Scientist: The target is the bacterial ribonuclease VapC: MNLLLDTHVWIWSVGSPDRVSTRARAALLKPRNTVALSPVSIWEALLLAEKGRVELAPDPWWWIRSALATWPMRELPLTHEVALRSRSVRLPHDDPADRFIAATAMVHGFTLVTADRTLLECPDIRVLPAT

The starting antibody Fv, with its heavy chain (HC) and light chain (LC) each numbered sequentially, is: VH: QVQLVQSGAEVKKPGASVKVSCKASGYIFTFYKIEWVRQAPRQGLEWMGEIQPNDWPPRLNQKFKDRVTMTRDTSTSTVYMELSSLRSEDTAVYYCARGNDLDALDYWGQGTLVTVSS VL: DIVMTQTPLSLSVTPGQPASISCRSSQSLSYDDGITWLYWYLHKPGQPPQLLIYELSNRLSGVPDRFSGSGSGTDFTLKISRVEAEDVGVYYCMQDRAAPPTFGGGTKVEIK

Predicted complex (target, then binder):
């Protein structure tokens, strides 16, 4: 499978793997699967840490670089097409990170691994529950 | 209802090529990969490779890497498997199957008999 | 490649009696968190193969509960608690722990 992580699932899979379901964790570890991350998730992780919504110790920049070095992921780029499709993906809200991440999954044909109910119910993308 | 319909049986000579089609219906074609499995007479099942959704390159069993080409046409919801440099050992029933997010082959085509004889 | 070995090669069963099919892998089919990447397929005469069991022990929707998968490490078993006429065919185990996915040699189940 080709798997795109949403931001929280990425953070959990690195720092708190017990928060990810047994099925999702096994899919992420399977050597035949490709695991990918959007640049938007790096941006969102920094923002969440600034707002105190996640703790990325010892500091967010070091945590992110260490996470990517320890578990390298394929980068799915934020292209012009992803940006265009972010405004047509059928989500009930305007959260920019969710729209870009869903559009990234749609454009590249990746399955989005998420615990967010609105993303799980999005008709335009393939999803895998993280919890 | 999910359905995979394959092209008809073929008879080929050694050294020729065969191209088998698999037309998918009843689901969102770009949400699932298609995998190819063959069964030679009195033999077990053998995985040949998979074609990913969208434009990602196929993943092939190294045994067939130099002889197998897998392509798709999203506009017709059809995948193709082409096997070149045919040998008598390539006589088999060739199946396409849909691979889900668990890599389970949940829906299978009816199979295509390819006979390689001189 | 992971080698999958099935026993027996064939099995003749009186209707209503249990059947047991063994599958052995050349290496472990699980990761540290307990998922076992083992699958069971049934190839009935005149039909394409059909999925019965995924990830060791999970029955596909619509598969009767007389089918059960179990095992650990490298040793796996498919059990049919009461064999029926419709269960005739060749049973295959498959691993998807490592590429390429590989199948066992098959076990033919017949009614006596």
């Amino acid at each position: 499978m080709n798997l795109l992580l949403d931001t929280h699932v990425w953070i959990w899979s690195v720092g708190s793997p017990d928060r990810v379901s047994t099925r999702a964790r096994a899919a992420l570890l399977k050597p035949r699967n490709t695991v990918a991350l959007s640049p938007v998730s790096i941006w969102e992780a920094l923002l969440l840490a600034e707002k105190g919504r996640v703790e990325l110790a010892p500091d967010p920049w070091w945590w992110i670089r260490s996470a990517l070095a320890t578990w390298p992921m394929r980068e799915l780029p934020l292209t012009h097409e992803v940006a265009l499709r972010s405004r047509s993906v059928r989500l009930p809200h305007d959260d920019p990170a969710d729209r870009f991440i869903a559009a990234t999954a749609m454009v590249h044909g990746f399955t989005l691994v998420t615990a967010d109910r609105t993303l799980l119910e999005c008709p335009d993308i393939r999803v895998l529950p993280a919890t | 209802q999910v359905q995979l319909v394959q092209s008809g049986a073929e008879v080929k000579k050694p050294g020729a090529s065969v191209k088998v089609s698999c037309k998918a219906s009843g689901y969102i074609f770009t949400f699932y990969k298609i995998e190819w499995v063959r069964q030679a007479p009195r033999q077990g099942l053998e995985w040949m490779g998979e074609i990913q959704p969208n434009d990602w390159p196929p993943r092939l069993n190294q045994k067939f890497k130099d002889r197998v080409t897998m392509t798709r046409d999203t506009s017709t919801s059809t995948v193709y498997m082409e096997l070149s440099s045919l040998r008598s050992e390539d006589t088999a029933v060739y199946y396409c199957a849909r691979g889900n997010d668990l890599d389970a082959l949940d829906y299978w085509g009816q199979g295509t008999l390819v006979t390689v004889s001189s | 490649d992971i080698v999958m070995t099935q026993t027996p090669l064939s099995l003749s069963v009186t209707p209503g009696q249990p059947a047991s099919i063994s599958c052995r892998s050349s290496q472990s089919l699980s990761y540290d968190d307990g998922i076992t990447w083992l699958y069971w397929y049934l190839h009935k005469p005149g039909q394409p193969p059909q999925l019965l069991i995924y990830e060791l022990s999970n029955r596909l929707s619509g598969v009767p509960d007389r089918f059960s998968g179990s095992g650990s490490g490298t040793d796996f078993t498919l059990k049919i608690s009461r064999v029926e006429a419709e269960d005739v065919g060749v049973y295959y185990c498959m691993q998807d722990r490592a590429a390429p996915p590989t199948f066992g040699g098959g076990t033919k189940v017949e009614i006596k």

Colleague: The structures and binding effects are all model predictions, so experiments might show something different.

Scientist: The first trial puts tryptophan in place of HC Asp101, which grazes the target's Met1, Arg126 and Leu128, and tyrosine in place of LC Pro101, which rests against target Arg32. Does binding go down?

Colleague: Yes, predicted binding goes down, and the starting design remains the incumbent. The variant cannot be placed reliably on the target. Two large rings may crowd the interface, but their effects cannot be separated.

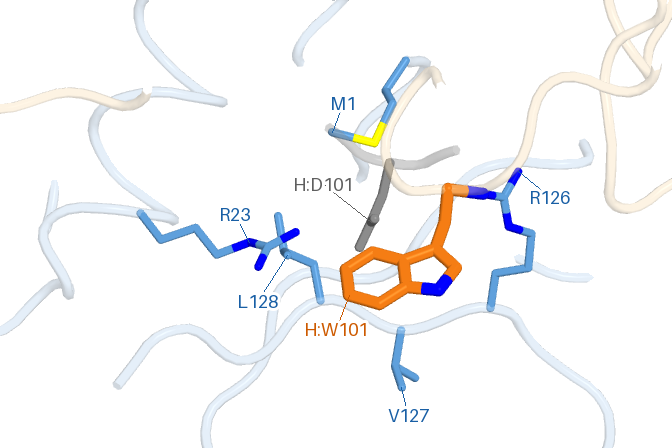
Tryptophan in place of HC Asp101 near target Met1, Arg126 and Leu128, with the old side chain gray, the new one orange and target residues blue. The close-ups each come from a single predicted structure, whose polar contacts are dashed; the text counts only contacts that most of the models share.

Scientist: Categorise leucine in place of HC Arg59 with alanine in place of LC Asp96. The arginine hydrogen-bonds to the target's Thr34 and Arg32 backbone, while the aspartate forms salt bridges with target Lys30 and Arg32.

Colleague: Affinity-reducing, as modelled, with no dependable binding arrangement. Neither new side chain can form hydrogen bonds or salt bridges, so either could be responsible.

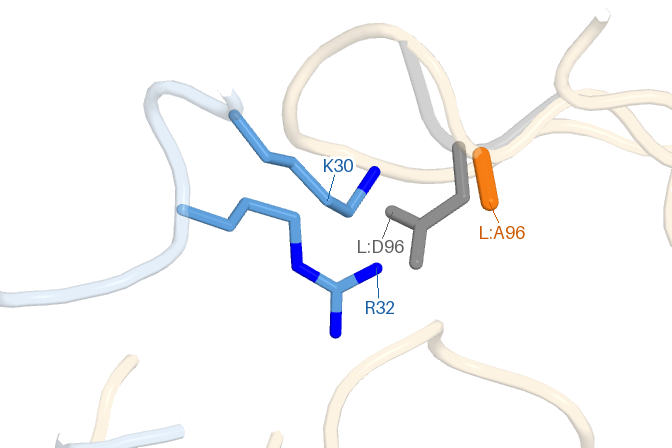
Alanine in place of LC Asp96, with target Lys30 and Arg32.

Scientist: Tell me what glutamine in place of LC Asp96 does alone, beside those same two basic residues.

Colleague: It lowers predicted affinity, and the contacts are uncertain. Glutamine is polar but neutral and longer, suggesting that aspartate's charge, its length or both matter.

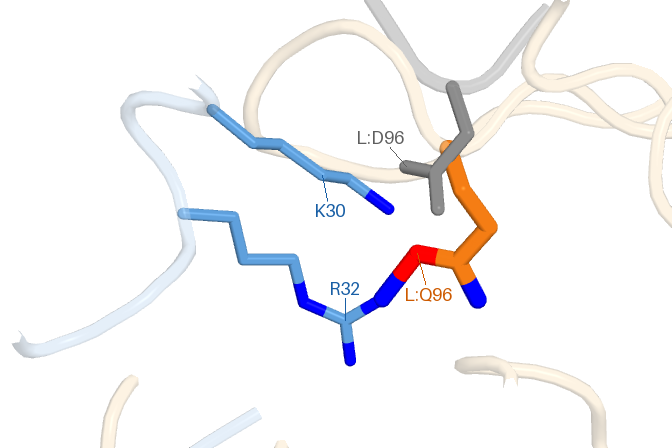
Glutamine in place of LC Asp96, with target Lys30 and Arg32.

Scientist: HC Trp56 lies against target Arg74 and Phe110. Does binding survive aspartate in its place?

Colleague: Yes, and it is predicted to improve, making this the incumbent. The aspartate forms a salt bridge with target Arg74. Pairing with that charge apparently outweighs the lost aromatic packing.

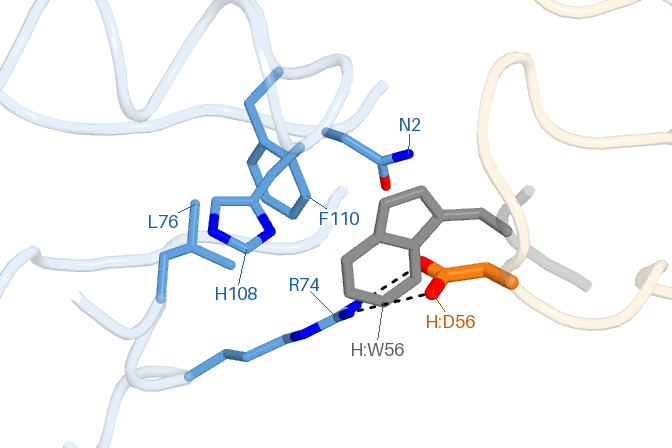
Aspartate in place of HC Trp56, with target Arg74 and Phe110.

Scientist: HC Glu50 forms a salt bridge with target Arg32. Does tyrosine in its place give a stronger partner than the incumbent?

Colleague: No, a far weaker one in the prediction, with no trustworthy placement. Exchanging an acid for a bulky neutral ring probably disrupts the site that receives this arginine.

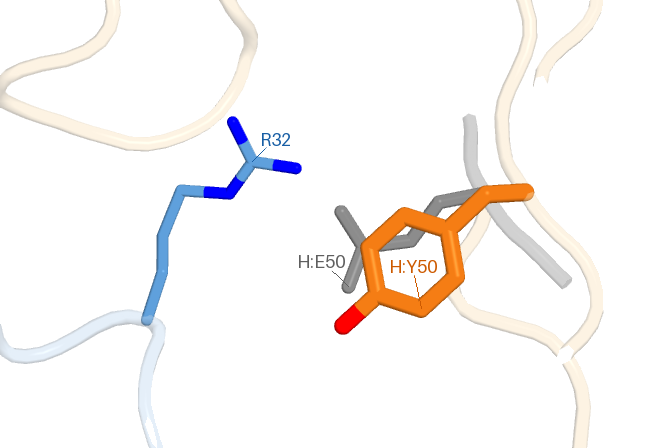
Tyrosine in place of HC Glu50, with target Arg32.

Scientist: In the incumbent, HC Asp101 touches target Met1 and pairs with target Arg126. With serine in its place, does binding fall?

Colleague: No, computed binding stays about level, and the incumbent is kept. Serine still touches Met1 and makes a backbone hydrogen bond to target Asn33, which may help offset the missing salt bridge.

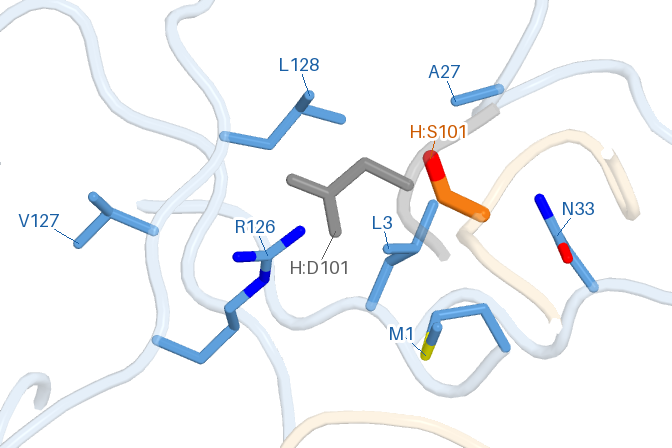
Serine in place of HC Asp101, with target Met1, Asn33 and Arg126.

Scientist: Categorise tryptophan in place of HC Arg59 with phenylalanine in place of HC Asp103. The arginine bonds to the target's Thr34 and Arg32 backbone, and the aspartate pairs with target Lys30.

Colleague: Strongly affinity-reducing, by prediction. No convincing complex emerges. Lost polar contacts and added bulk are plausible causes at either position.

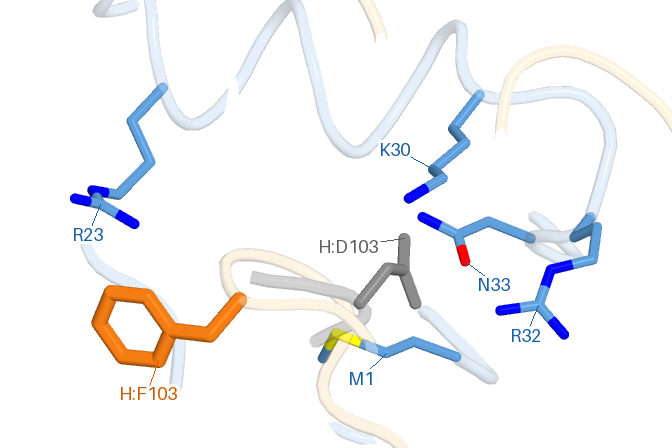
Phenylalanine in place of HC Asp103, overlaid on the earlier design's pose near target Met1, Lys30 and Arg32.

Scientist: Tell me what leucine in place of LC Ala99 and aspartate in place of LC Pro101 do to affinity. The alanine has no consistent contact, and the proline leans on target Arg32.

Colleague: They raise predicted affinity greatly, and both enter the incumbent. Leucine packs against target Arg32 while aspartate forms a salt bridge with it. Arginine offers both a hydrocarbon stem and a charged tip, which may explain why the pair suits it, though neither mutation can take sole credit. Meanwhile, HC Asp103 switches its salt bridge from target Lys30 to Arg126, and HC Asp101 trades its own bridge to Arg126 for a backbone hydrogen bond.

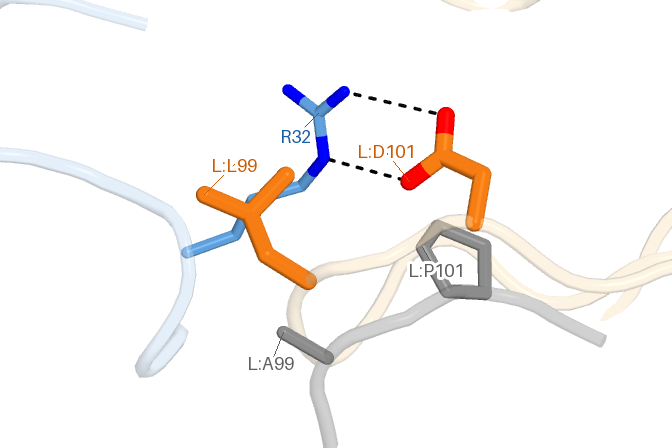
Leucine in place of LC Ala99 and aspartate in place of LC Pro101, with target Arg32.

Scientist: LC Asp96 now holds target Lys30 through a salt bridge and a backbone hydrogen bond. Does binding survive intact with glutamate in its place?

Colleague: No, it weakens sharply in the model. Glutamate keeps both interactions and even reaches target Arg32, but HC Asp101 and HC Asp103 lose their existing bonds to target Arg126 as salt bridges rearrange. The extra length may disturb the fit, though the contacts do not clearly explain so large a drop.

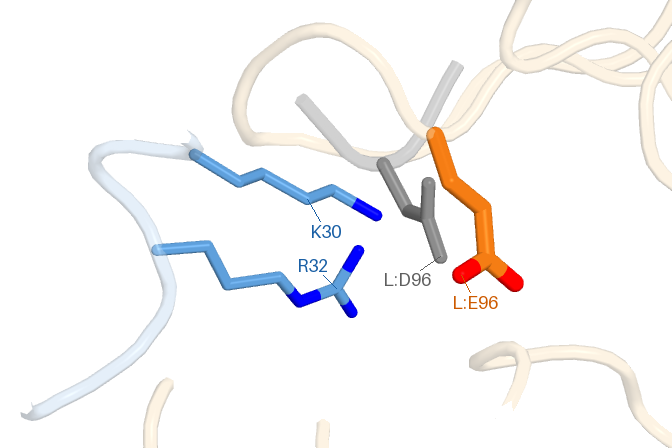
Glutamate in place of LC Asp96, with target Lys30 and Arg32.

Scientist: Take threonine in place of LC Glu55, which pairs with target Arg23, and tyrosine in place of LC Leu99, which lies against target Arg32. Is that a stronger partner?

Colleague: No, a much weaker one is predicted. Threonine makes no lasting contact. Tyrosine still touches Arg32, but the binder shifts, and HC Glu35 and HC Glu50 lose their salt bridges to that arginine. The missing acid, the larger ring or both could drive the shift.

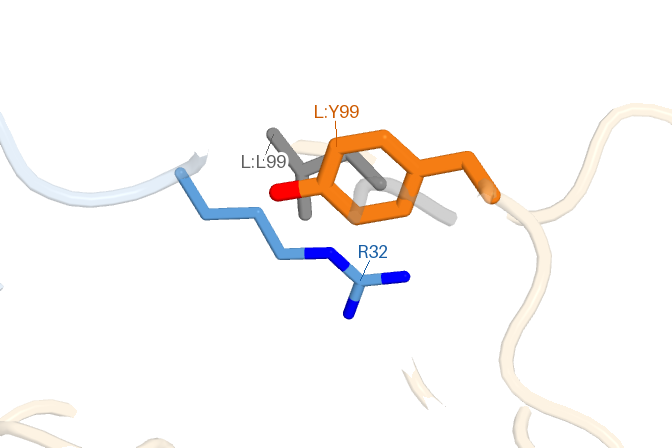
Tyrosine in place of LC Leu99, with target Arg32.

Scientist: HC Phe31 packs against the target's Asp124, Ile125 and Arg126, with a backbone hydrogen bond to the last. Does tyrosine in its place reduce binding?

Colleague: Yes, modelled binding falls steeply. Tyrosine keeps the Arg126 contacts and hydrogen-bonds to the Asp124 backbone, but no longer packs against Asp124 or Ile125. HC Leu102 also leaves target Arg23. Accommodating the hydroxyl seems to cost more than its bond returns.

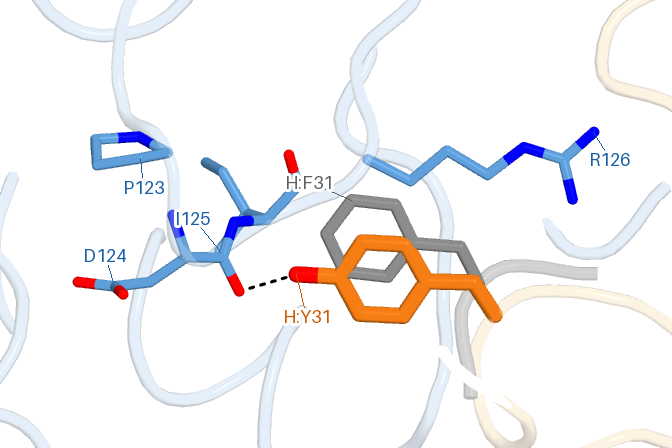
Tyrosine in place of HC Phe31, with target Asp124, Ile125 and Arg126.

Scientist: Categorise aspartate in place of LC Leu99, the leucine resting on target Arg32.

Colleague: Heavily affinity-reducing, as computed. The aspartate gains a salt bridge to Arg32, but HC Glu35 loses its own. With several acids already around that arginine, another probably competes with them while sacrificing nonpolar packing.

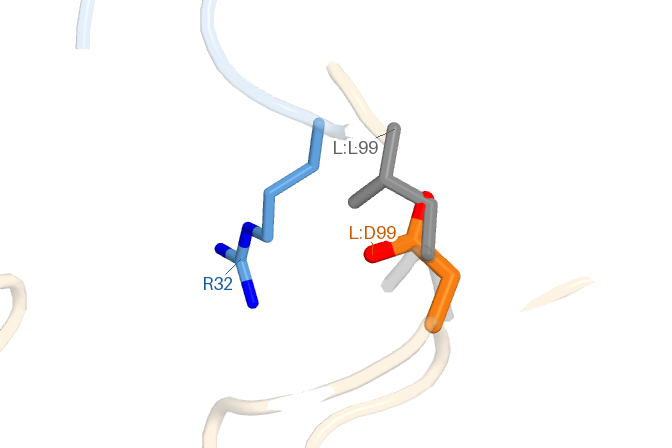
Aspartate in place of LC Leu99, with target Arg32.

Scientist: Tell me the effect of glutamate in place of LC Asp32, which just brushes target Leu29, with serine in place of LC Asp96, the partner of target Lys30.

Colleague: They lower predicted affinity substantially. Glutamate finds no stable partner. Serine hydrogen-bonds with target Lys30 and Arg32 but cannot form a salt bridge. That fits the earlier preference for LC Asp96, although this trial does not isolate it.

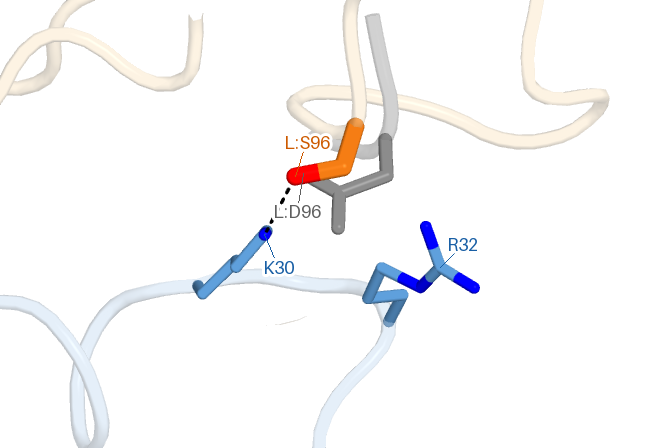
Serine in place of LC Asp96, with target Lys30 and Arg32.

Scientist: HC Tyr32 sits against target Arg126, and LC Asp101 pairs with target Arg32. Does binding survive aspartate in place of HC Tyr32 and glutamate in place of LC Asp101?

Colleague: No, it is predicted to weaken greatly. Both new acids form salt bridges with the respective arginines, yet the tyrosine's packing is gone and HC Glu35 loses Arg32. Either the missing ring or the longer acid might account for it.

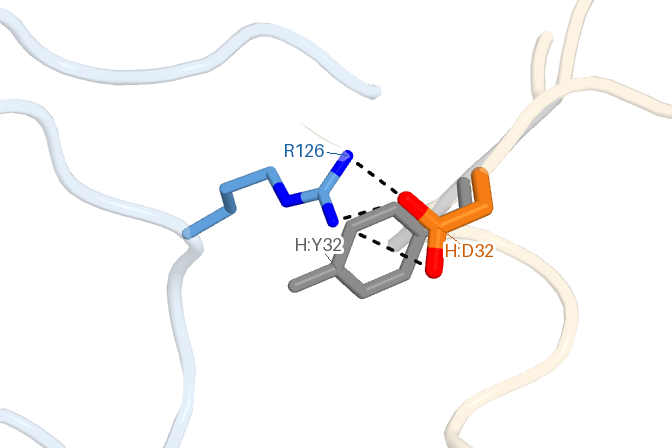
Aspartate in place of HC Tyr32, with target Arg126.

Scientist: HC Arg59 bonds to the target's Thr34 and Arg32 backbone, but also sits near that arginine's positive charge. Does serine in its place make a stronger partner?

Colleague: No, a far weaker one, as modelled. Serine has no persistent contact, and target Arg32 loses its salt bridge with HC Glu35 and its backbone hydrogen bond with LC Arg97. The long side chain's hydrogen bonds appear to be worth more than any relief from repulsion.

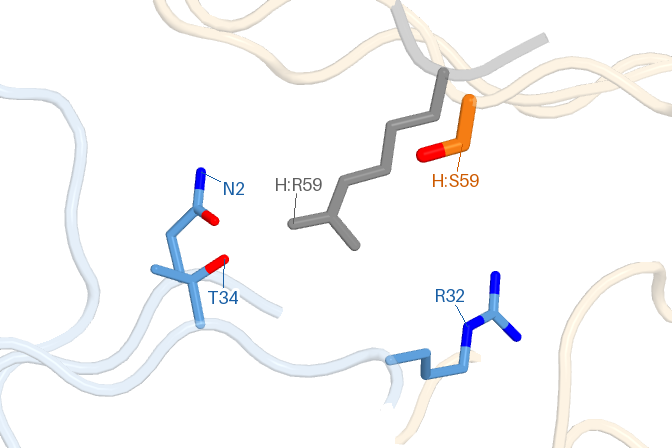
Serine in place of HC Arg59, with target Asn2, Arg32 and Thr34.

Scientist: Take proline in place of HC Asp103, which touches target Met1 and pairs with target Arg126, and arginine in place of LC Tyr31, which rests on target Leu29. Does binding go down?

Colleague: Yes, predicted binding goes far down. Proline makes no regular contact, and arginine only skims Leu29. Proline may distort the loop as well as removing a charge, and arginine is probably a poor match for a hydrophobic neighbour.

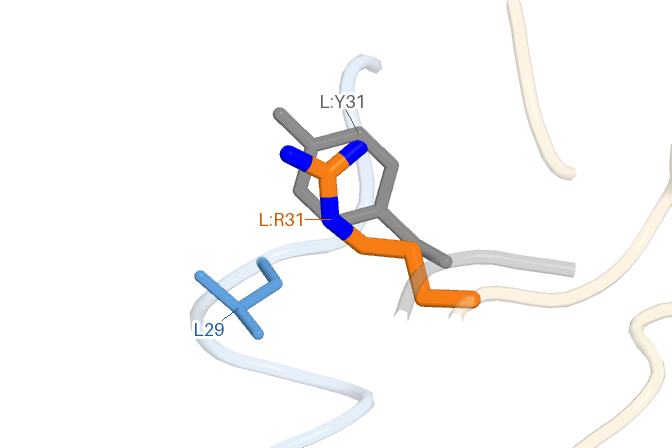
Arginine in place of LC Tyr31, with target Leu29.

Scientist: Categorise glutamate in place of HC Lys33 with phenylalanine in place of LC Arg97. The lysine sits near the like charge of target Arg32. LC Arg97 touches target Pro31 and bonds backbone to backbone with Arg32.

Colleague: Affinity-enhancing, by prediction, so both join the incumbent. Glutamate forms a salt bridge with target Arg126, and phenylalanine retains both of the old arginine's contacts. Removing two positive charges opposite a basic surface probably helps, though each mutation's share is unknown.

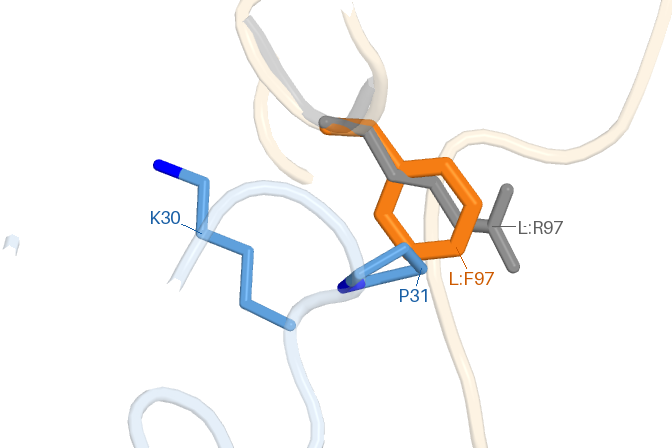
Phenylalanine in place of LC Arg97, with target Lys30 and Pro31.

Scientist: Which design ranks best overall?

Colleague: This incumbent, carrying HC Glu33, HC Asp56, LC Phe97, LC Leu99 and LC Asp101, is predicted to bind far better than the start. Its sequence is: VH: QVQLVQSGAEVKKPGASVKVSCKASGYIFTFYEIEWVRQAPRQGLEWMGEIQPNDDPPRLNQKFKDRVTMTRDTSTSTVYMELSSLRSEDTAVYYCARGNDLDALDYWGQGTLVTVSS VL: DIVMTQTPLSLSVTPGQPASISCRSSQSLSYDDGITWLYWYLHKPGQPPQLLIYELSNRLSGVPDRFSGSGSGTDFTLKISRVEAEDVGVYYCMQDFALPDTFGGGTKVEIK

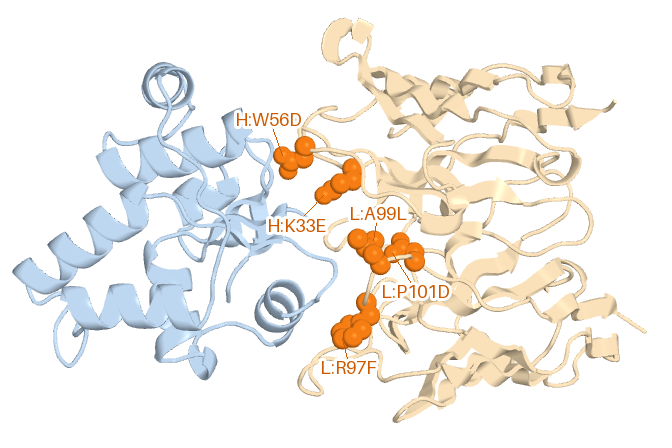
The whole final complex, with the target pale blue, the binder pale orange and side chains that differ from the start as orange spheres.

Scientist: What does this target want from a binder?

Colleague: The predictions favor well-placed acids facing its basic residues. Target Arg32 is central, held by HC Glu35, HC Glu50 and LC Asp101, with nonpolar LC Leu99 alongside. LC Asp96 meets target Lys30, HC Asp56 meets target Arg74, LC Glu55 meets target Arg23, and HC Glu33 and HC Asp103 meet target Arg126. They also favor keeping the hydrogen bonds of HC Arg59 and the aromatic packing of HC Phe31, and less certainly that of HC Tyr32 and LC Tyr31. HC Asp101 tolerates serine in the one background tried.

They disfavor lengthening or neutralising LC Asp96, putting tyrosine in place of HC Glu50 or HC Phe31, and trading LC Leu99 for another acid. An added salt bridge can accompany much weaker predicted binding when packing or neighbouring bonds are lost.